Side-chain replacements in a minibinder designed against KlcA

The target is the antirestriction protein KlcA from Pseudomonadota.

Target sequence: MNINTVITRQLVDDEQRIEQTARLFGIHFPLRLEPAVYALAGKLSPDYNGGYWEFYTLSNGGFYMAPYADQDFQVICHNGYAGDLSADALGITVCLYAYSHLSFSDIAGFAETCAQQYHWLREYMLDHPEAQSILAAID

Starting binder sequence: DKEFFKQADKFAEEDPEGYAFLLEYVSAVAEANQLDISKDELKEQAKELLALLKLGNSDEVIKLYKPQ

The two are predicted to dock like this:
Amino acid sequence: MNINTVITRQLVDDEQRIEQTARLFGIHFPLRLEPAVYALAGKLSPDYNGGYWEFYTLSNGGFYMAPYADQDFQVICHNGYAGDLSADALGITVCLYAYSHLSFSDIAGFAETCAQQYHWLREYMLDHPEAQSILAAID
Amino acid sequence: DKEFFKQADKFAEEDPEGYAFLLEYVSAVAEANQLDISKDELKEQAKELLALLKLGNSDEVIKLYKPQ
């Protein structure tokens, strides 16, 4: 158990996006994960209107993506959560929803990858400044 | 099937940037998995993927690349 380990974040450079996502998710990144993330962002936030997303790798093995935007986003979830999240917290929330959904897919290797990615991202977000809001949104 | 391949060639001609992106992606997947796949086969896979995405058949694309 590694209770004192800080999980760090690394921005994925634009020229490394295909290599890094292909390594982590294979072809399922552009065909399953990325579309699911964008669809969920639109479903959960009336303020989401597309745009550029930053990709991040985490030192524990995790990955997430978040809108590159200088704004907060209203978020309304099926579980009754309603609030505002930063672009970064929105990205974390949407990716946790996407990983959870995709972990139940019938694509066993990809489903297992998504389950592991959910765990790694959840571990990271517990120290996030908006952790309480993110936890409430995904509950 | 003959109509699908005609459409795949047409989509790649009409959207060369989308084709180039998918070709780079399938190449990166092959490299990451150390697969011995010819460039001609990678080009055909990229055209097929582009066509499936254009026609809204992403579930069929997933089946093609499902691990065995």

All structures and binding effects described here are computed predictions, and none has been measured.

The first mutant carries S58W in helix 4 of the binder. The starting design, which serves as the reference, cannot be placed reliably on the target, so its residues have no assignable contacts. The replacement is predicted to be harmless but brings no gain. The binding mode remains undefined with tryptophan, and the reference is kept.

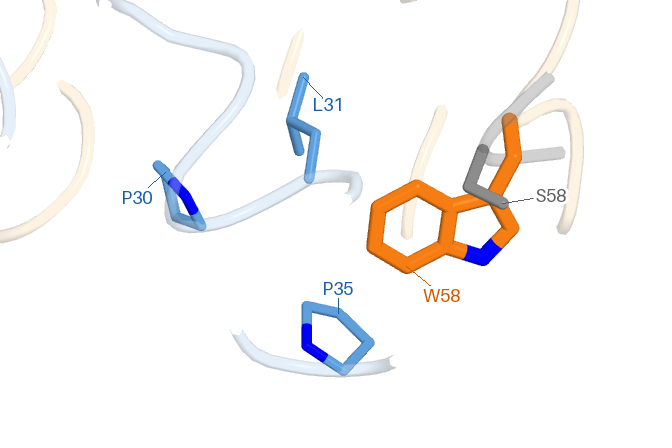
S58W is shown with target Pro30, Leu31 and Pro35, with the old side chain gray, the new one orange and target residues blue. The close-ups each come from a single predicted structure, whose polar contacts are dashed; a bond that most other predictions lack is treated as absent in the text.

E24Y and Y25W together exchange a glutamate and a tyrosine in binder helix 2 for larger aromatic residues. Predicted affinity is lower. The complex is still uncertain, and the loss cannot be assigned to either replacement.

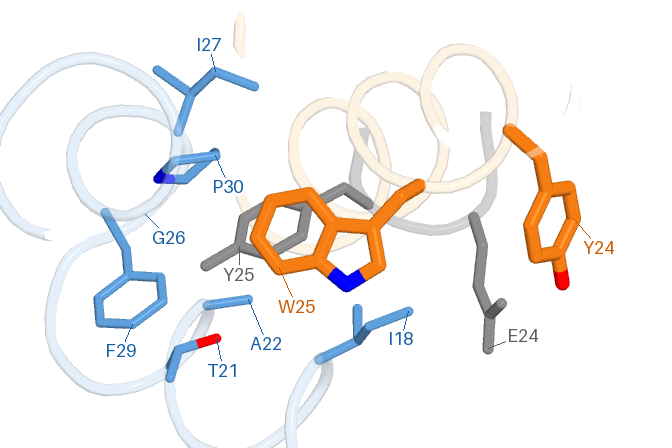
E24Y and Y25W are shown with target residues including Ile18, Ala22 and Ile27.

Y25H changes binder Tyr25 alone, substituting a smaller, more polar ring. This mutant is predicted to bind worse. Reduced hydrophobic surface may contribute, but there are no dependable contacts to support that explanation.

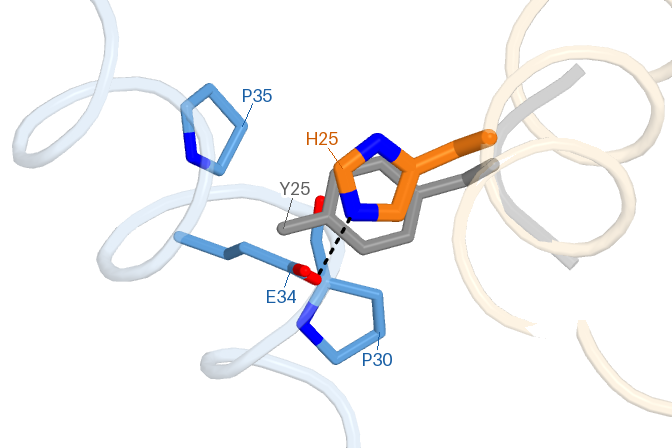
Y25H is shown with target Pro30, Glu34 and Pro35, with the old binder laid onto the new pose.

P67Q replaces a proline in the binder's C-terminal loop with a flexible polar residue. Predicted binding is essentially unchanged. The binder still has no clear position on the target, and the replacement is not retained.

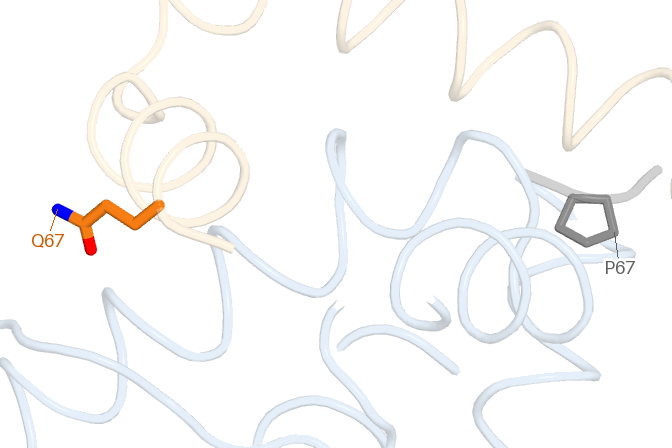
P67Q is shown with the old binder superimposed on the new pose.

A28L and L49F add hydrophobic bulk to binder helices 2 and 3, respectively. The pair is predicted to be harmful. The model offers no trustworthy interface to explain this, and the two effects cannot be separated.

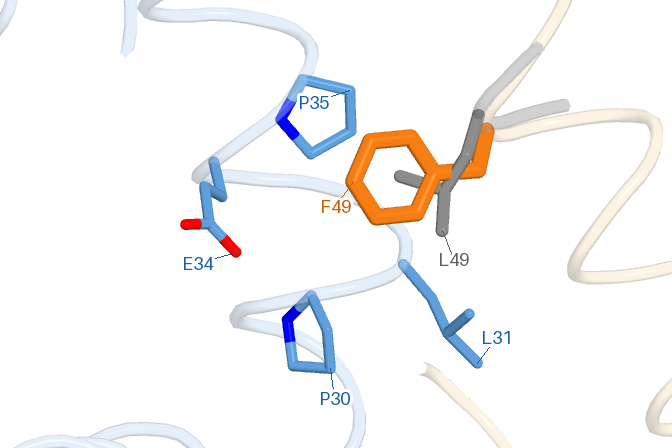
L49F is shown with target Pro30, Leu31, Glu34 and Pro35, with the old binder laid onto the new pose.

The next mutant combines V26P in binder helix 2 with K66L in the terminal loop. These replacements are predicted to impair binding, and the pose stays unresolved. Proline may disturb the helix, although the loss of the lysine could also matter.

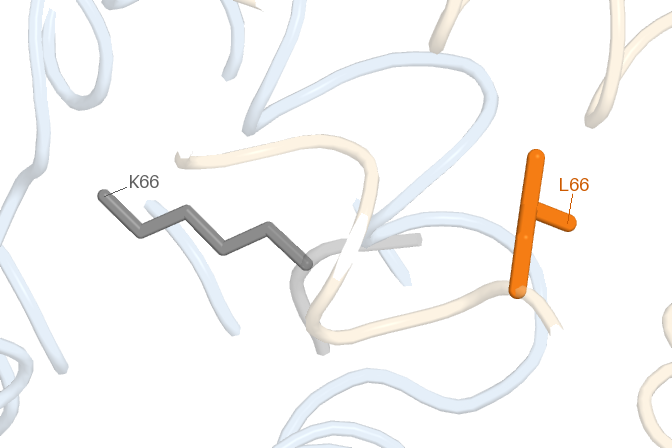
K66L is shown with the old binder superimposed on the new pose.

D59E lengthens an acidic side chain in binder helix 4 while preserving its charge. The effect on predicted affinity is neutral. No reliable interface emerges, and the starting design remains the reference.

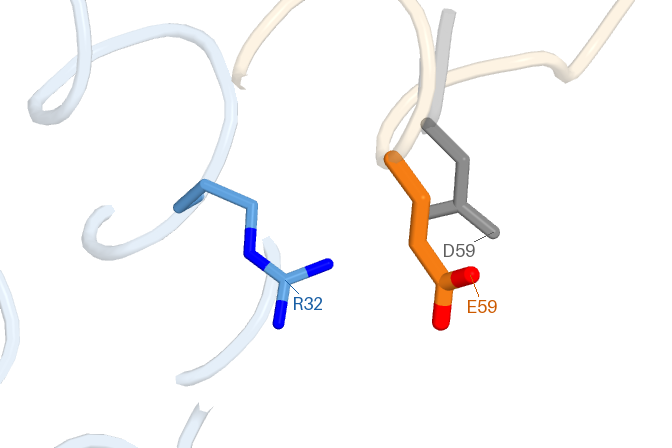
D59E is shown with target Arg32.

L49A shortens Leu49 in binder helix 3 to a methyl side chain. Predicted affinity is much higher. The binder now adopts a well-defined pose in which Ala49 rests against target Ile27. A plausible reading is that leucine takes up too much room for the helix to settle against this hydrophobic patch. This mutant becomes the reference.

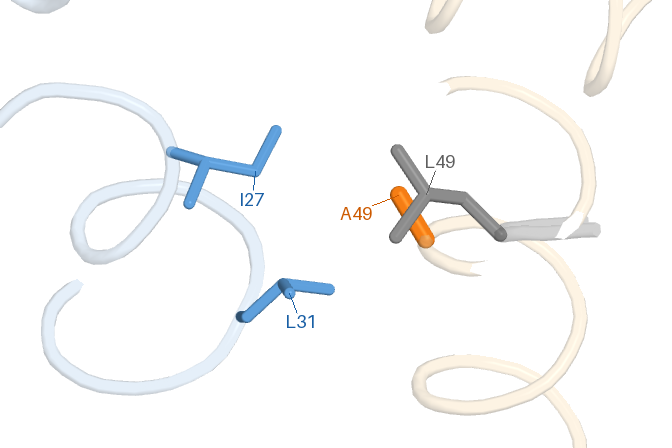
L49A is shown with target Ile27 and Leu31.

Y25V alters binder helix 2. In the reference, Tyr25 lies among target Ile18, Thr21, Ala22, Ile27, Phe29 and Pro30, and forms hydrogen bonds with Thr21 and the backbone of Ala22. The mutant is predicted to bind far worse, and its placement becomes uncertain. Valine is probably too short to fill this site, and it has no hydroxyl for the hydrogen bonds.

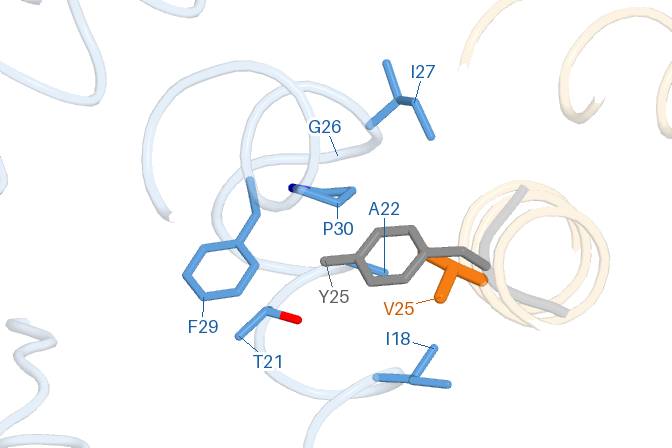
Y25V is laid onto the reference pose, with target residues including Thr21, Ala22 and Phe29.

A49I puts a branched side chain where binder Ala49 meets target Ile27. The replacement is predicted to be harmful. Ile49 still touches target Ile27, but the binder shifts, which suggests that the extra volume is accommodated at the expense of the overall fit.

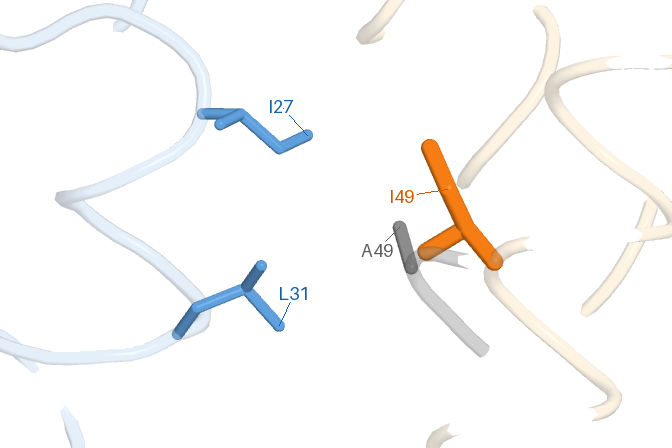
A49I is shown with target Ile27 and Leu31.

L64Q introduces an amide into binder helix 4, where Leu64 only grazes target Leu40 and Tyr97. It is predicted to improve binding greatly. In a shifted pose, Gln64 lies against target Tyr38, Tyr52 and Trp53 and hydrogen-bonds to the backbone of Gly51 and Trp53. Binder Ala49 moves from target Ile27 to Leu31, while binder Ser58 and Glu60 gain contacts with target Pro35 and Tyr38, respectively. The amide can both donate and accept hydrogen bonds, so it probably anchors the helix to backbone groups that leucine cannot satisfy. The reference now carries L49A and L64Q.

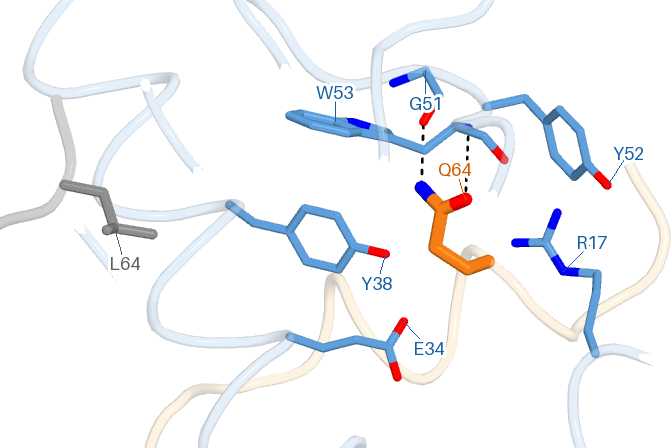
L64Q is shown with target residues including Tyr38, Gly51, Tyr52 and Trp53, with the old binder laid onto the new pose.

A28P replaces an alanine in binder helix 2 that has only marginal contact with target Ile18 and Ala22. Predicted affinity is far lower, and the model no longer settles on a binding mode. Proline lacks the backbone amide hydrogen needed within a helix and likely distorts the segment that presents binder Tyr25.

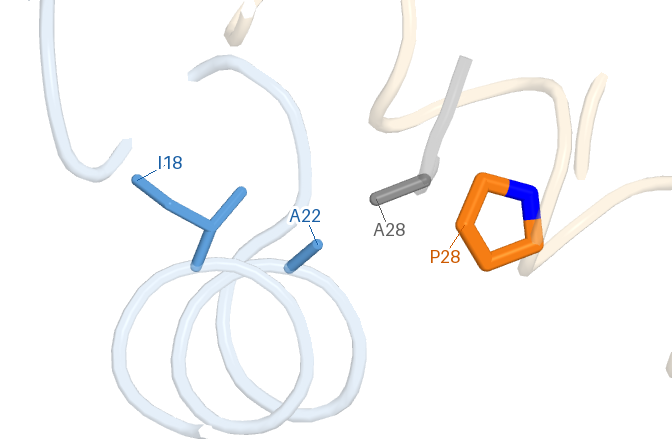
A28P is shown with target Ile18 and Ala22.

Q64M substitutes a nonpolar side chain of similar length for binder Gln64, which contacts target Tyr38, Tyr52 and Trp53 and bonds to the adjacent backbone. This mutant is predicted to bind worse. Met64 finds no persistent partner, binder Glu60 loses its contact with target Tyr38 and its hydrogen bond to Tyr48, and binder Ala49 again touches target Ile27. Length alone appears insufficient without the amide.

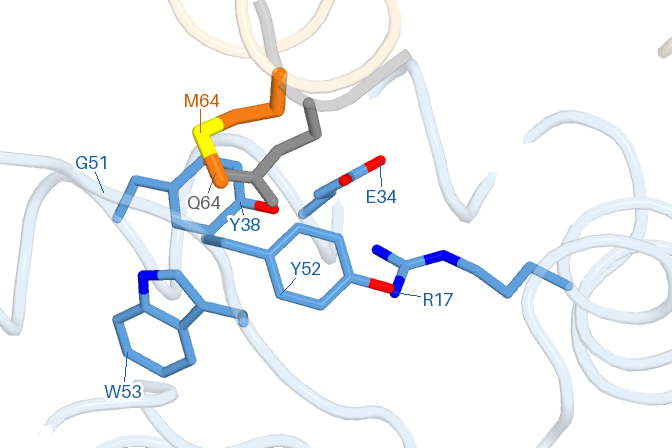
Q64M is shown with target residues including Tyr38, Gly51, Tyr52 and Trp53.

A49F places an aromatic ring at binder Ala49, which sits against target Leu31 in the reference. The replacement is predicted to impair binding severely and leaves no credible pose. Together with the leucine and isoleucine results, this points to a tight limit on size at this position.

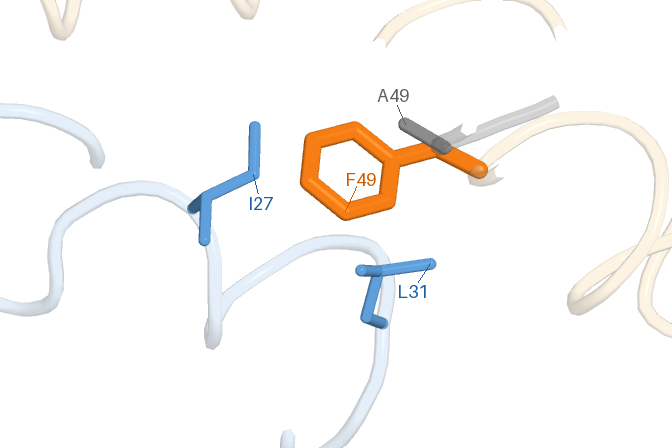
A49F is shown with target Ile27 and Leu31.

Q64F exchanges binder Gln64, with its aromatic target neighbors and its bonds to the Gly51 and Trp53 backbone, for phenylalanine. Predicted affinity is lower. Phe64 contacts target His101 instead, binder Leu52 leaves target Leu31, and binder Glu60 loses target Tyr38 and Tyr48. As with methionine, the likely cause is that a hydrophobic side chain cannot replace the hydrogen bonds, even at a site rich in aromatic rings.

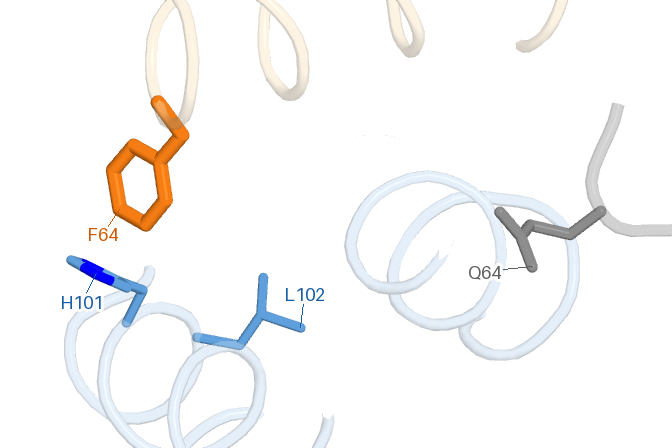
Q64F is shown with target His101 and Leu102, with the old binder laid onto the new pose.

Y25G removes the binder side chain that occupies the site between target Ile18 and Pro30 and bonds to Thr21 and Ala22. The change is predicted to be very harmful, and the binder can no longer be positioned reliably. Loss of the ring and hydroxyl probably accounts for this, and glycine may also weaken the helix.

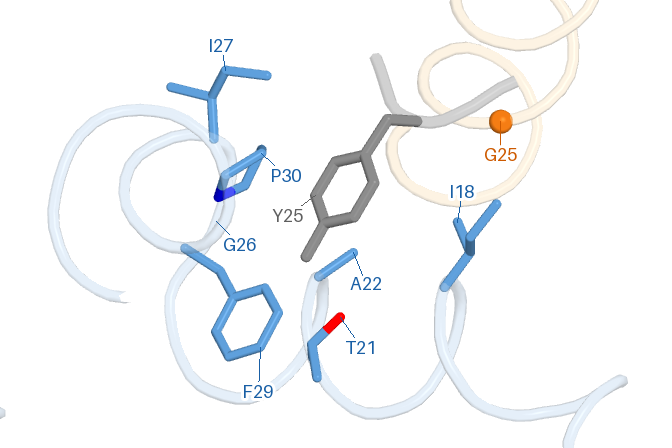
Y25G is laid onto the reference pose, with target residues including Ile18, Thr21 and Pro30.

Y25M and E60I change both binder Tyr25, in that same site, and binder Glu60 in helix 4, which touches target Tyr38 and hydrogen-bonds to Tyr48. The double mutant is predicted to bind much worse and has no defined interface. Each replacement removes a hydrogen-bonding group, but their shares of the loss are unknown.

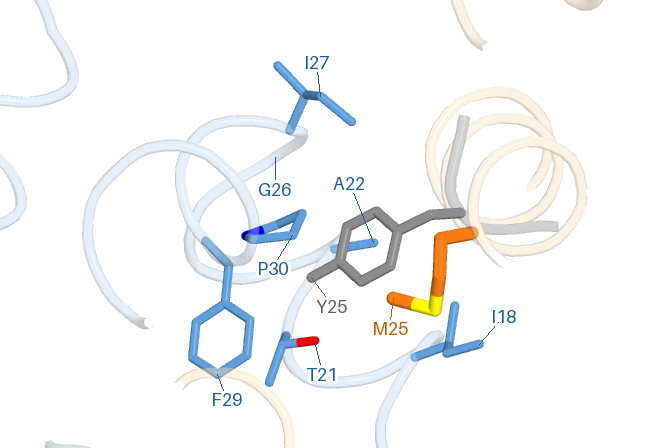
Y25M is laid onto the reference pose, with target residues including Thr21, Ala22 and Ile27.

E60D keeps the charge of binder Glu60 but shortens the side chain that reaches target Tyr38 and Tyr48. Predicted affinity is much lower, and the pose becomes unreliable. Aspartate may fall short of these tyrosines, and it is also less favorable in a helix than glutamate.

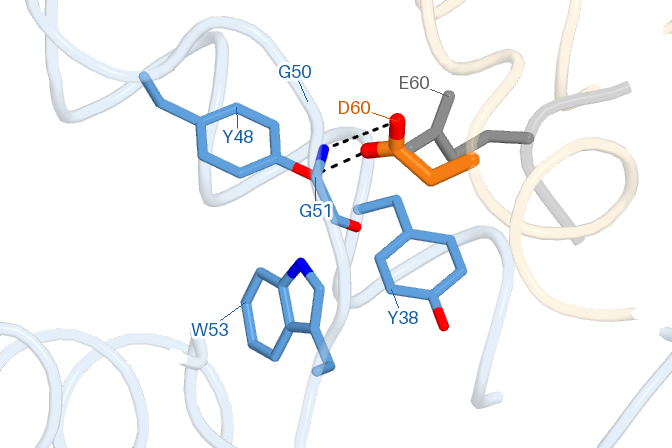
E60D is shown with target residues including Tyr38, Tyr48 and Trp53.

Q45W and G56R enlarge two residues of binder helix 3, neither of which contacts the target consistently in the reference. The pair is predicted to be helpful. Trp45 lies against target Ile27, and Arg56 hydrogen-bonds to the backbone of target Leu31, although it also approaches the like charge of target Arg32. The added hydrophobic contact, the hydrogen bond or both could explain the gain, since neither replacement is tested alone. Both are carried forward.

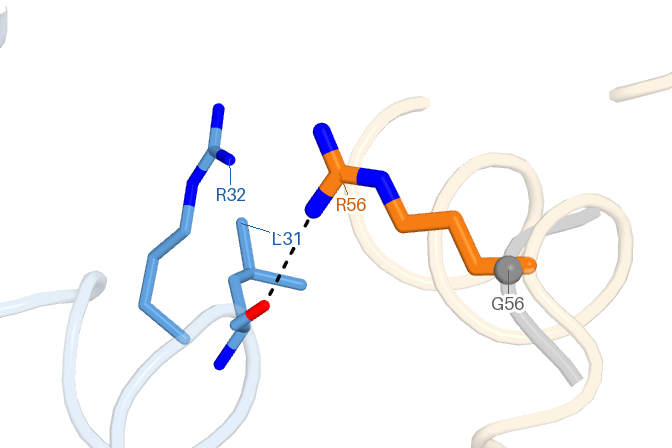
G56R is shown with target Leu31 and Arg32.

The best design overall combines Q45W, L49A, G56R and L64Q. Its interface is modelled with confidence, and it is predicted to bind far better than the starting design.

Final binder sequence: DKEFFKQADKFAEEDPEGYAFLLEYVSAVAEANQLDISKDELKEWAKEALALLKLRNSDEVIKQYKPQ

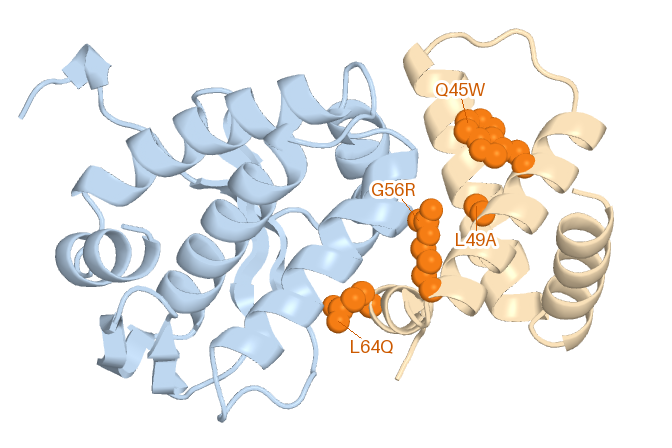
The final complex is shown with the target pale blue, the binder pale orange and the side chains that differ from the start as orange spheres.

The predictions favor a binder that covers the hydrophobic helical surface of KlcA and secures it with hydrogen bonds, particularly to the target backbone. On binder helix 2, position 25 favors tyrosine, whose ring fits among nonpolar residues while it bonds to target Thr21 and Ala22. Around it, binder Phe21 and Glu24 cover target Ile18, and binder Val29 meets target Ala22 and Gly26. On helix 3, position 49 favors a side chain as small as alanine, which joins binder Leu52 and Leu53 around target Leu31. Binder Trp45 and Arg56 are favored as a pair on either side.

On helix 4, position 64 favors glutamine, whose amide reaches the backbone of target Gly51 and Trp53. Binder Ser58 and Val61 cover the region around target Pro35, and binder Tyr65 meets target Arg17, Ile18 and Phe55. Glutamate is preferred to aspartate at binder position 60, although it is not among the final design's modelled contacts. The predictions argue against added bulk at binder position 49, nonpolar side chains at 64, loss of the tyrosine at 25 and proline within helix 2.